# Mutating a nanobody against a Gemmatimonadota ABC transporter ATPase

The surface covered by this nanobody took in one face of a helix, a loop near the amino terminus, and nearby strands and turns, with arginines scattered among nonpolar patches. It belonged to an ABC transporter ATPase from a Gemmatimonadota bacterium, possibly a single domain of that protein. Every complex here was a model, and every binding outcome a prediction rather than a measurement.

The target sequence was: MMTRSPGGRPSPHRGDAGLEDFPGSARIWIFGTDRALEAREAEDLLGSVDEFLQAWAAHGVPLRAARTWRHGRFLIVAVDMERVPPSGCSIDSLVHVLRDLEGRLGARFLGNEAVWYRDEGGVIQRASRPEFRELARRGGVTPRSVVFDNSITALSELRAGRWEGPASERWHAALF

The starting nanobody was: EVQLVESGGGLVQAGGSLRLSCVASGISLEFDDVAWYRQPPGNERDWVATIEYQGTRYADSVKGRFTVSRDNAKNTLYLQMNSLEPEDTATYYCWDVDNVIWGQGTLVTVSS

A model of the two together, with the target as the first chain:
Amino acid sequence: MMTRSPGGRPSPHRGDAGLEDFPGSARIWIFGTDRALEAREAEDLLGSVDEFLQAWAAHGVPLRAARTWRHGRFLIVAVDMERVPPSGCSIDSLVHVLRDLEGRLGARFLGNEAVWYRDEGGVIQRASRPEFRELARRGGVTPRSVVFDNSITALSELRAGRWEGPASERWHAALF
Amino acid sequence: EVQLVESGGGLVQAGGSLRLSCVASGISLEFDDVAWYRQPPGNERDWVATIEYQGTRYADSVKGRFTVSRDNAKNTLYLQMNSLEPEDTATYYCWDVDNVIWGQGTLVTVSS
């Protein structure tokens, strides 16, 4: 069982590492890569994202934004909604940067359309919903299997442990 | 400055044991995914073991012989290597998956 850090700090699941100063209301996006990235690929990805975030704005006004990288597989981007909320154009520009990176890396960034889970060996895998249901029928995954809910939208949800954990506690329960 | 520094390598006879250390500075390893890799002479780096907050995983070639562990108070990752074989000869690297940083490596030579 994970214990809360002294002083009321965020969850010990480093999912919000680098986001400690952001309010729980911060808007987040979680993107999984369709394959694990090698070190050089991750450096390229994060360098490009960091460059983009330095200039990221809504209606000409800079956004307070940050990102974290988890498990060699997930990019989490956060915006402080209490400062300046992103515009539709801001969100489009984030998507555009990720699409350019897909081309350069030969990898895909997927939101919540895929099912992200840990196999018996603890390795993070990706499946379509029909593939995941078939795994469940065959006993390859169970309601206790660890899944990742990339559909959460607030930093408070990440801090509450709603991202990574048993399928029975997430929308994935409906796939059994 | 962020650094990972490995130590504990050396020359050991087949069947022997070594314990490698990887000390982090400038970052905390406590909640990160951290791994050991090794690079045999003239070859690419091979994955050895990974420790996450909630568990460990090992390459098939080292299961039962190697154990990875972490001491959060010392911000240190360990690799205990037992029953060493000549094919374990390599430079061993510590890798922080989440921060995307490698250590400098420590050489392990297993003699016949």

Residues were numbered sequentially along each chain, without an antibody scheme. At the outset, binder CDR1 and CDR3 met around target Arg70 and His71, where binder Asp98 made a salt bridge to the arginine and a hydrogen bond to the histidine's backbone. Each mutant was compared with the parent sequence, meaning the best design so far, and only an improvement replaced that parent.

1. The first mutant changed binder arginine 57 to asparagine, in CDR2, where the arginine grazed target Gly121 and Val123. The mutation was expected to hurt. Asparagine kept the same faint contacts, so they did not explain the loss.

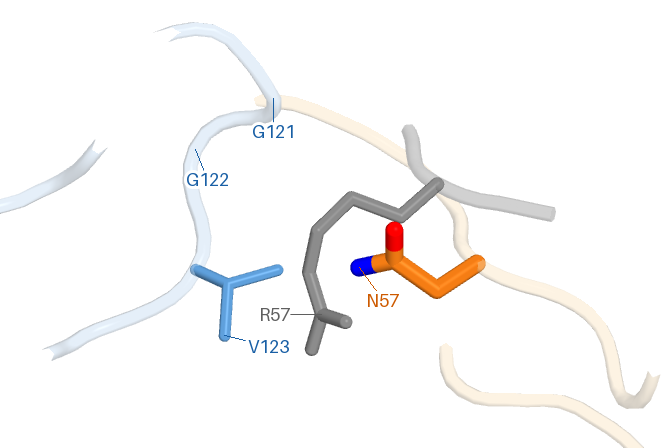
Arginine 57 to asparagine near target Gly121, Gly122 and Val123, with the old side chain gray, the new one orange and target residues blue. Dashes in these pictures mark polar contacts in a single prediction; the text goes by what most predictions agree on, which may be fewer bonds.

2. Next came glutamate 52 to aspartate with valine 100 to histidine. In CDR2, Glu52 formed a salt bridge with target Arg118; in CDR3, Val100 rested against Ala42, Glu43 and Leu46 of the target helix. The calculation strongly disfavored the pair. No reliable binding arrangement emerged. A bulky, polar histidine may have suited the helix poorly, but the shorter acid could also have contributed.

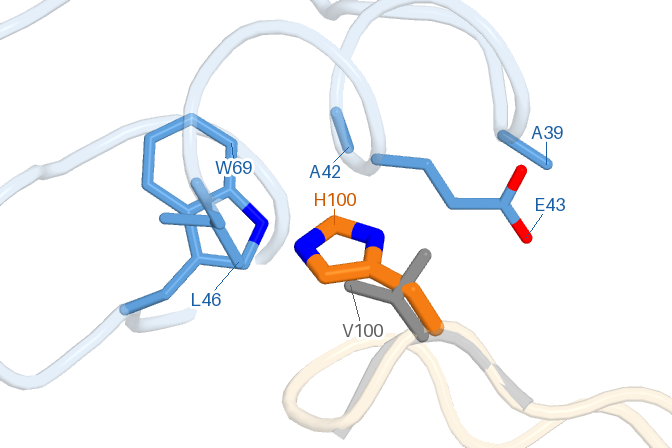
Valine 100 to histidine, overlaid on the parent's pose, with target Ala42, Glu43 and Leu46.

3. This mutant combined aspartate 33 to alanine with tyrosine 53 to glycine. Asp33, in CDR1, lay against target His71 and hydrogen-bonded to it, while Tyr53, in CDR2, had no lasting contact. The combination was predicted to be very damaging. The nanobody could not be placed with confidence, perhaps because alanine could not make that bond, or because glycine loosened CDR2.

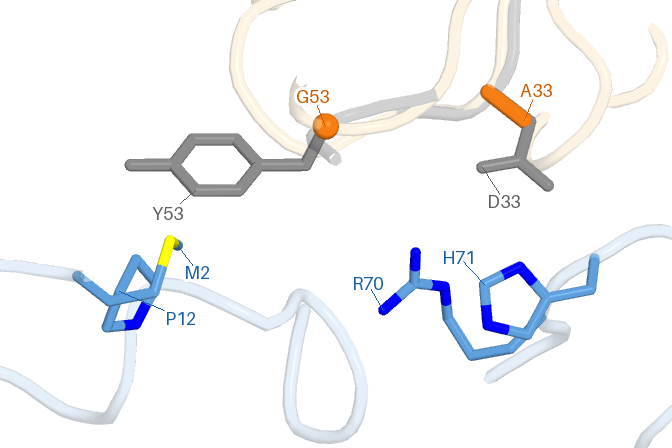
Tyrosine 53 to glycine and aspartate 33 to alanine, overlaid on the parent's pose, with target Pro12, Arg70 and His71.

4. Aspartate 32 to threonine altered a CDR1 residue that only brushed target Arg14. It was predicted to be harmful. Thr32 found no steady partner and the binder shifted: its Trp102 gained a hydrogen bond to target Glu43, but its Phe31 left Arg14. The acid may have helped hold CDR1 near that positive charge.

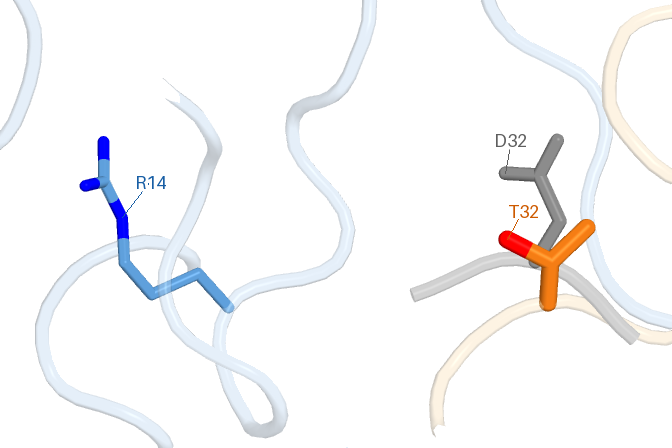
Aspartate 32 to threonine beside target Arg14.

5. Aspartate 32 to threonine, again at the edge of target Arg14, was then joined by glutamine 54 to leucine, at a CDR2 position with no regular partner. This mutant was disfavored by the calculation. Its placement was uncertain, leaving the leucine's role unclear.

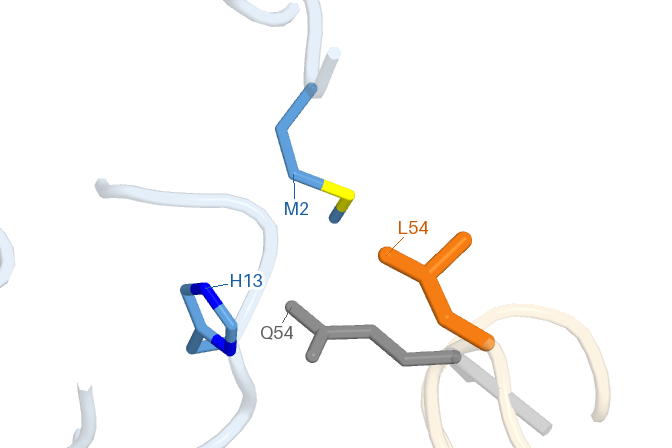
Glutamine 54 to leucine, overlaid on the parent's pose, with target Met2 and His13.

6. Valine 100 to isoleucine added one carbon where the binder met target Ala42, Glu43 and Leu46. It was expected to hurt badly. The model settled on no dependable pose, suggesting that the helix left little spare room, even for similar chemistry.

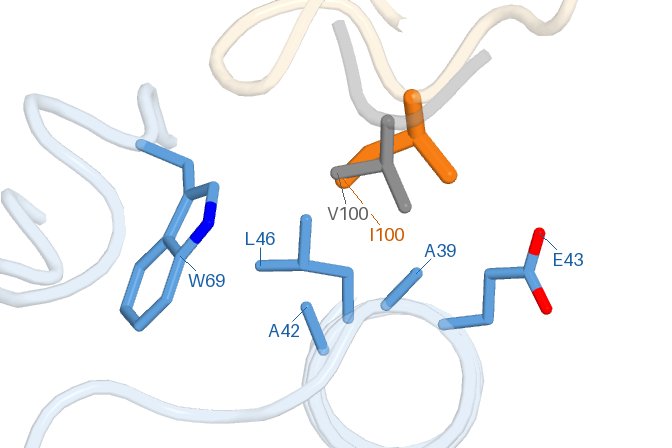
Valine 100 to isoleucine with target Ala39, Ala42, Glu43 and Leu46.

7. Aspartate 32 to histidine came with glutamine 54 to serine. The aspartate lightly touched target Arg14, and the glutamine made no consistent contact. Together they were predicted to be very harmful. There was no trustworthy complex to inspect. Losing the negative charge near Arg14 fitted all the mutants at position 32, although the serine's effect could not be separated.

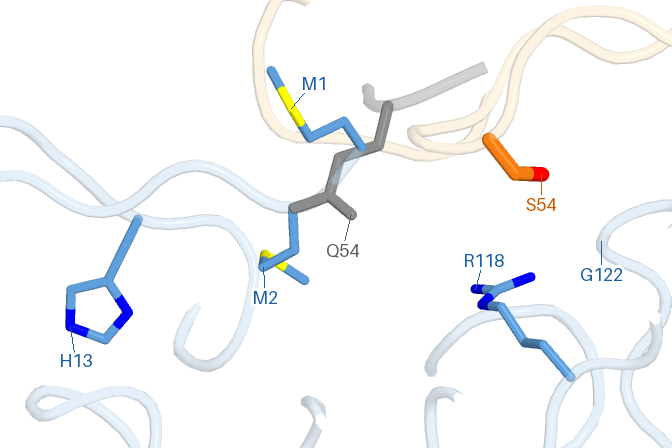
Glutamine 54 to serine with target Met2, His13, Arg118 and Gly122.

8. Tyrosine 53 to arginine replaced a CDR2 ring that had no steady hold on the target. The calculation disfavored it. The binder moved, and Arg53 lay against target Arg14, where repulsion between the positive charges probably outweighed the added packing.

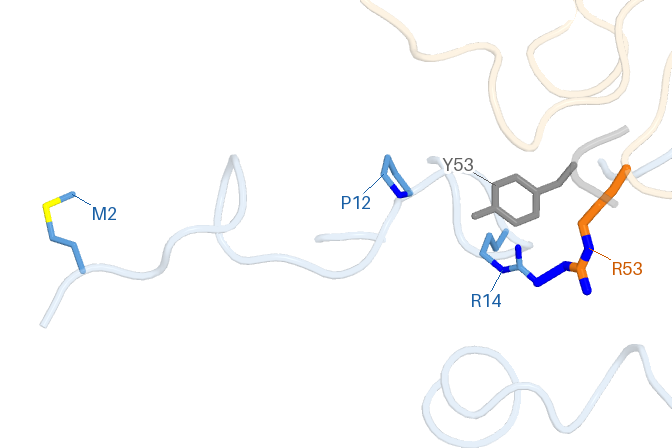
Tyrosine 53 to arginine with target Met2, Pro12 and Arg14.

9. Phenylalanine 31 to tyrosine was paired with asparagine 99 to glutamine. In CDR1, Phe31 leaned on target Pro12 and Arg14 and made a backbone hydrogen bond to Arg70; Asn99, in CDR3, had no stable contact. The pair was predicted to be advantageous and became the parent sequence. In a shifted pose, Tyr31 kept the Pro12 contact and the backbone bond but left Arg14, while Gln99 remained unengaged. These contacts did not explain the gain, and neither mutation could be credited alone.

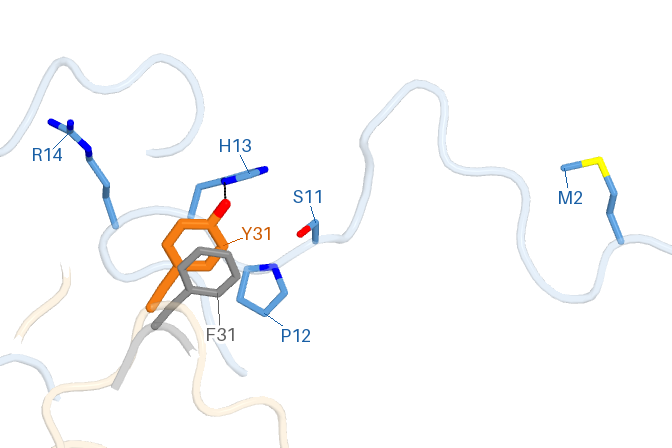
Phenylalanine 31 to tyrosine with target Pro12, His13 and Arg14.

10. Valine 100 to alanine trimmed the side chain facing target Ala42, Glu43 and Leu46. This was predicted to be severely damaging, and no convincing pose was found. Taken with the isoleucine result, it suggested a close fit to the helix, which alanine underfilled and larger residues crowded.

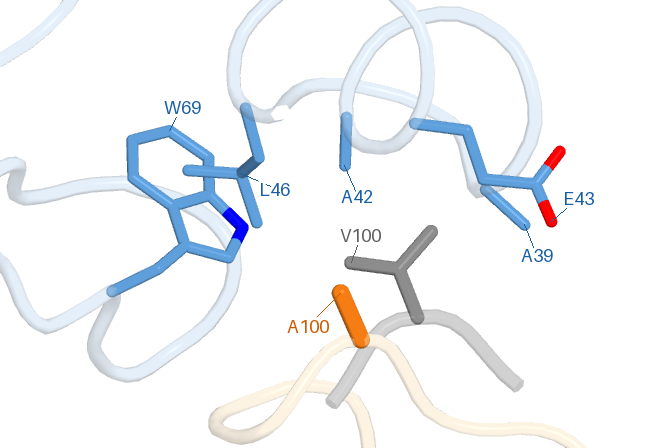
Valine 100 to alanine with target Ala42, Glu43, Leu46 and Trp69.

11. Aspartate 33 to leucine put a nonpolar side chain where the binder had hydrogen-bonded to target His71. The mutant was heavily disfavored by the calculation. Its binding geometry was unresolved, but because leucine offered comparable bulk, the likely missing ingredient was the polar carboxylate.

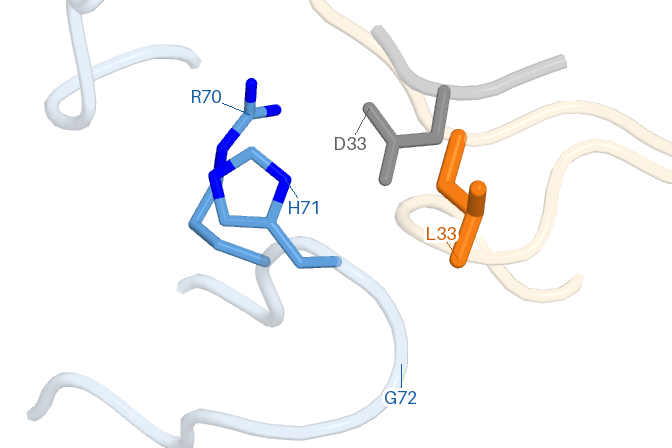
Aspartate 33 to leucine with target Arg70, His71 and Gly72.

12. Leucine 29 to isoleucine changed a CDR1 residue without a persistent target contact. It was predicted to be tolerated, with no clear gain, so the parent stayed. Although the pose shifted, Ile29 also remained out of contact, which probably explained the indifference.

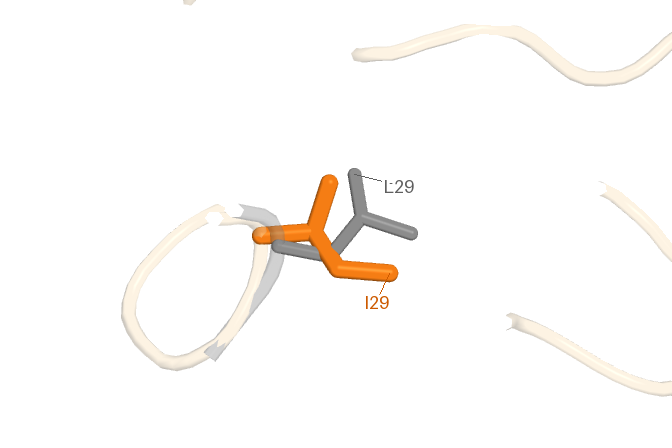
Leucine 29 to isoleucine, with no target residue near enough to draw.

13. Tyrosine 31 to phenylalanine was combined with aspartate 33 to serine. Tyr31 touched target Pro12 and had the backbone bond to Arg70, while Asp33 held target His71. The mutations were expected to hurt greatly. The binder slid: Phe31 spread along target Pro10 to His13 without its backbone bond, and Ser33 scarcely reached His71. Binder Tyr37 gained hydrogen bonds to target Glu38 and the Ala39 backbone, but binder Val100 lost target Ala42 and Glu43. Asp33 may have anchored the pose, though it was not changed alone here.

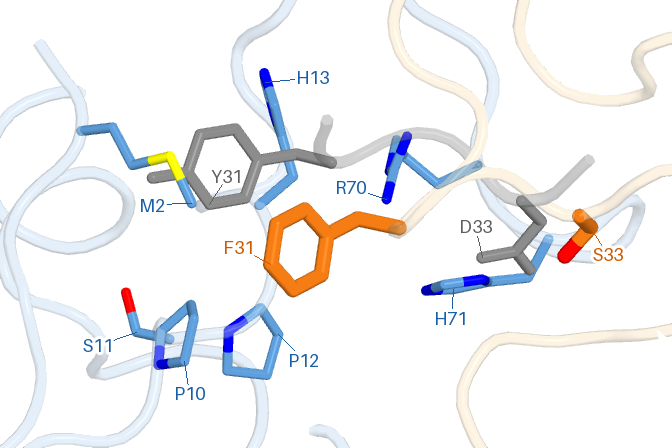
Tyrosine 31 to phenylalanine and aspartate 33 to serine with target Pro10 through His13, Arg70 and His71.

14. Glutamate 52 to tryptophan placed a large aromatic ring at the site of the salt bridge to target Arg118. The calculation strongly favored it, and it became the parent sequence. Trp52 lay against target Arg118 and Gly122, and binder Arg57 settled onto target Gly121, although binder Trp102 lost target Ala39. A broad ring covering an arginine and a glycine-rich turn plausibly offered more than a charge pair competing with water.

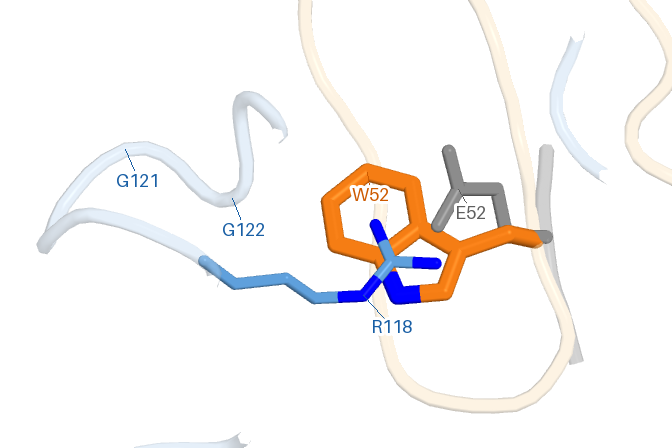
Glutamate 52 to tryptophan with target Arg118, Gly121 and Gly122.

15. Tyrosine 31 to glutamate came with valine 97 to phenylalanine. In this parent, Tyr31 rested on target His13 and Arg14 and kept its backbone bond to Arg70; Val97, in CDR3, skimmed target Trp69, His71 and Gly72. The pair was predicted to be highly harmful. Phe97 packed against His71 and Gly72 and made a backbone hydrogen bond to Trp69, while binder Asp33 and Tyr53 gained target Arg118 and Glu164, respectively. Glu31, however, made only glancing contacts. Losing the ring and backbone bond there may have outweighed those gains, or Phe97 may have been too bulky.

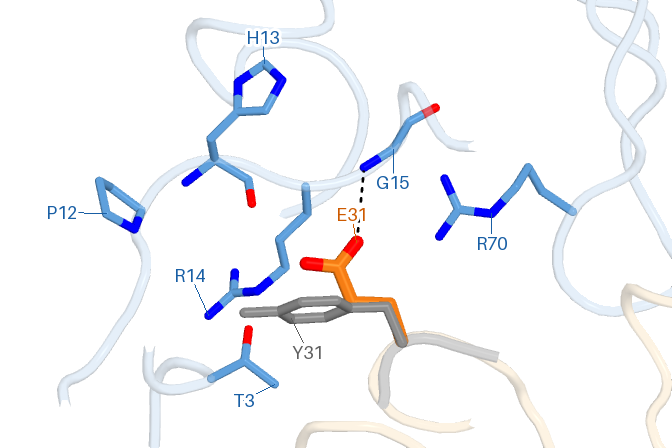
Tyrosine 31 to glutamate with target His13, Arg14, Gly15 and Arg70.

16. Tyrosine 31 to phenylalanine accompanied tryptophan 52 to aspartate. The tyrosine contacted target His13, Arg14 and Arg70, and the tryptophan covered target Arg118 and Gly122. This mutant was expected to hurt substantially. Phe31 kept the backbone bond but moved to target Ser11, and Asp52 formed a salt bridge with Arg118. Binder Gln54 and Trp102 picked up target Arg118 and Ala39, respectively, while binder Arg57 left target Gly121. The charge pair again seemed a poor substitute for the ring, although the change at position 31 may have shared the blame.

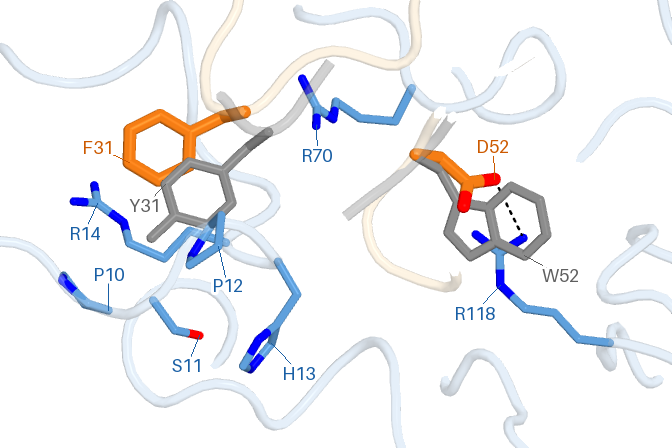
Tyrosine 31 to phenylalanine and tryptophan 52 to aspartate with target Ser11, His13, Arg14, Arg70 and Arg118.

The best design was mutant 14, carrying phenylalanine 31 to tyrosine, glutamate 52 to tryptophan and asparagine 99 to glutamine. The calculation favored it over the start by a wide margin, and its interface was modeled with confidence.

Its sequence was: EVQLVESGGGLVQAGGSLRLSCVASGISLEYDDVAWYRQPPGNERDWVATIWYQGTRYADSVKGRFTVSRDNAKNTLYLQMNSLEPEDTATYYCWDVDQVIWGQGTLVTVSS

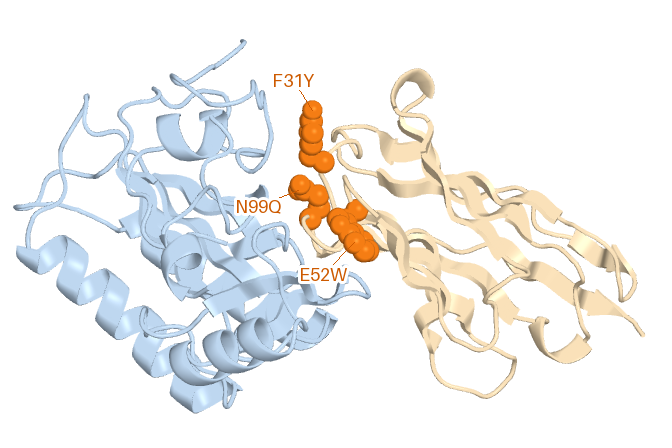
The whole final complex, with the target pale blue, the binder pale orange and the side chains that differ from the start as orange spheres.

What, then, did this target want from a binder? The predictions favored tryptophan at binder position 52, over target Arg118 and Gly122, with binder Arg57 alongside on the same turn. They favored an aromatic ring at 31 against the target's amino-terminal loop, though tyrosine's advantage was never isolated. At 33 they preferred aspartate, hydrogen-bonded to target His71, and at 100, valine against the helix. Binder Asp98 on target Arg70 and binder Trp95 on target Ala39 also carried the modeled interface, but were never varied.

The predictions argued against resizing binder Val100, removing the acids at 32 and 33, or placing a positive charge at 53 beside target Arg14. They also cautioned against prizing every salt bridge: at target Arg118, the calculation preferred aromatic packing.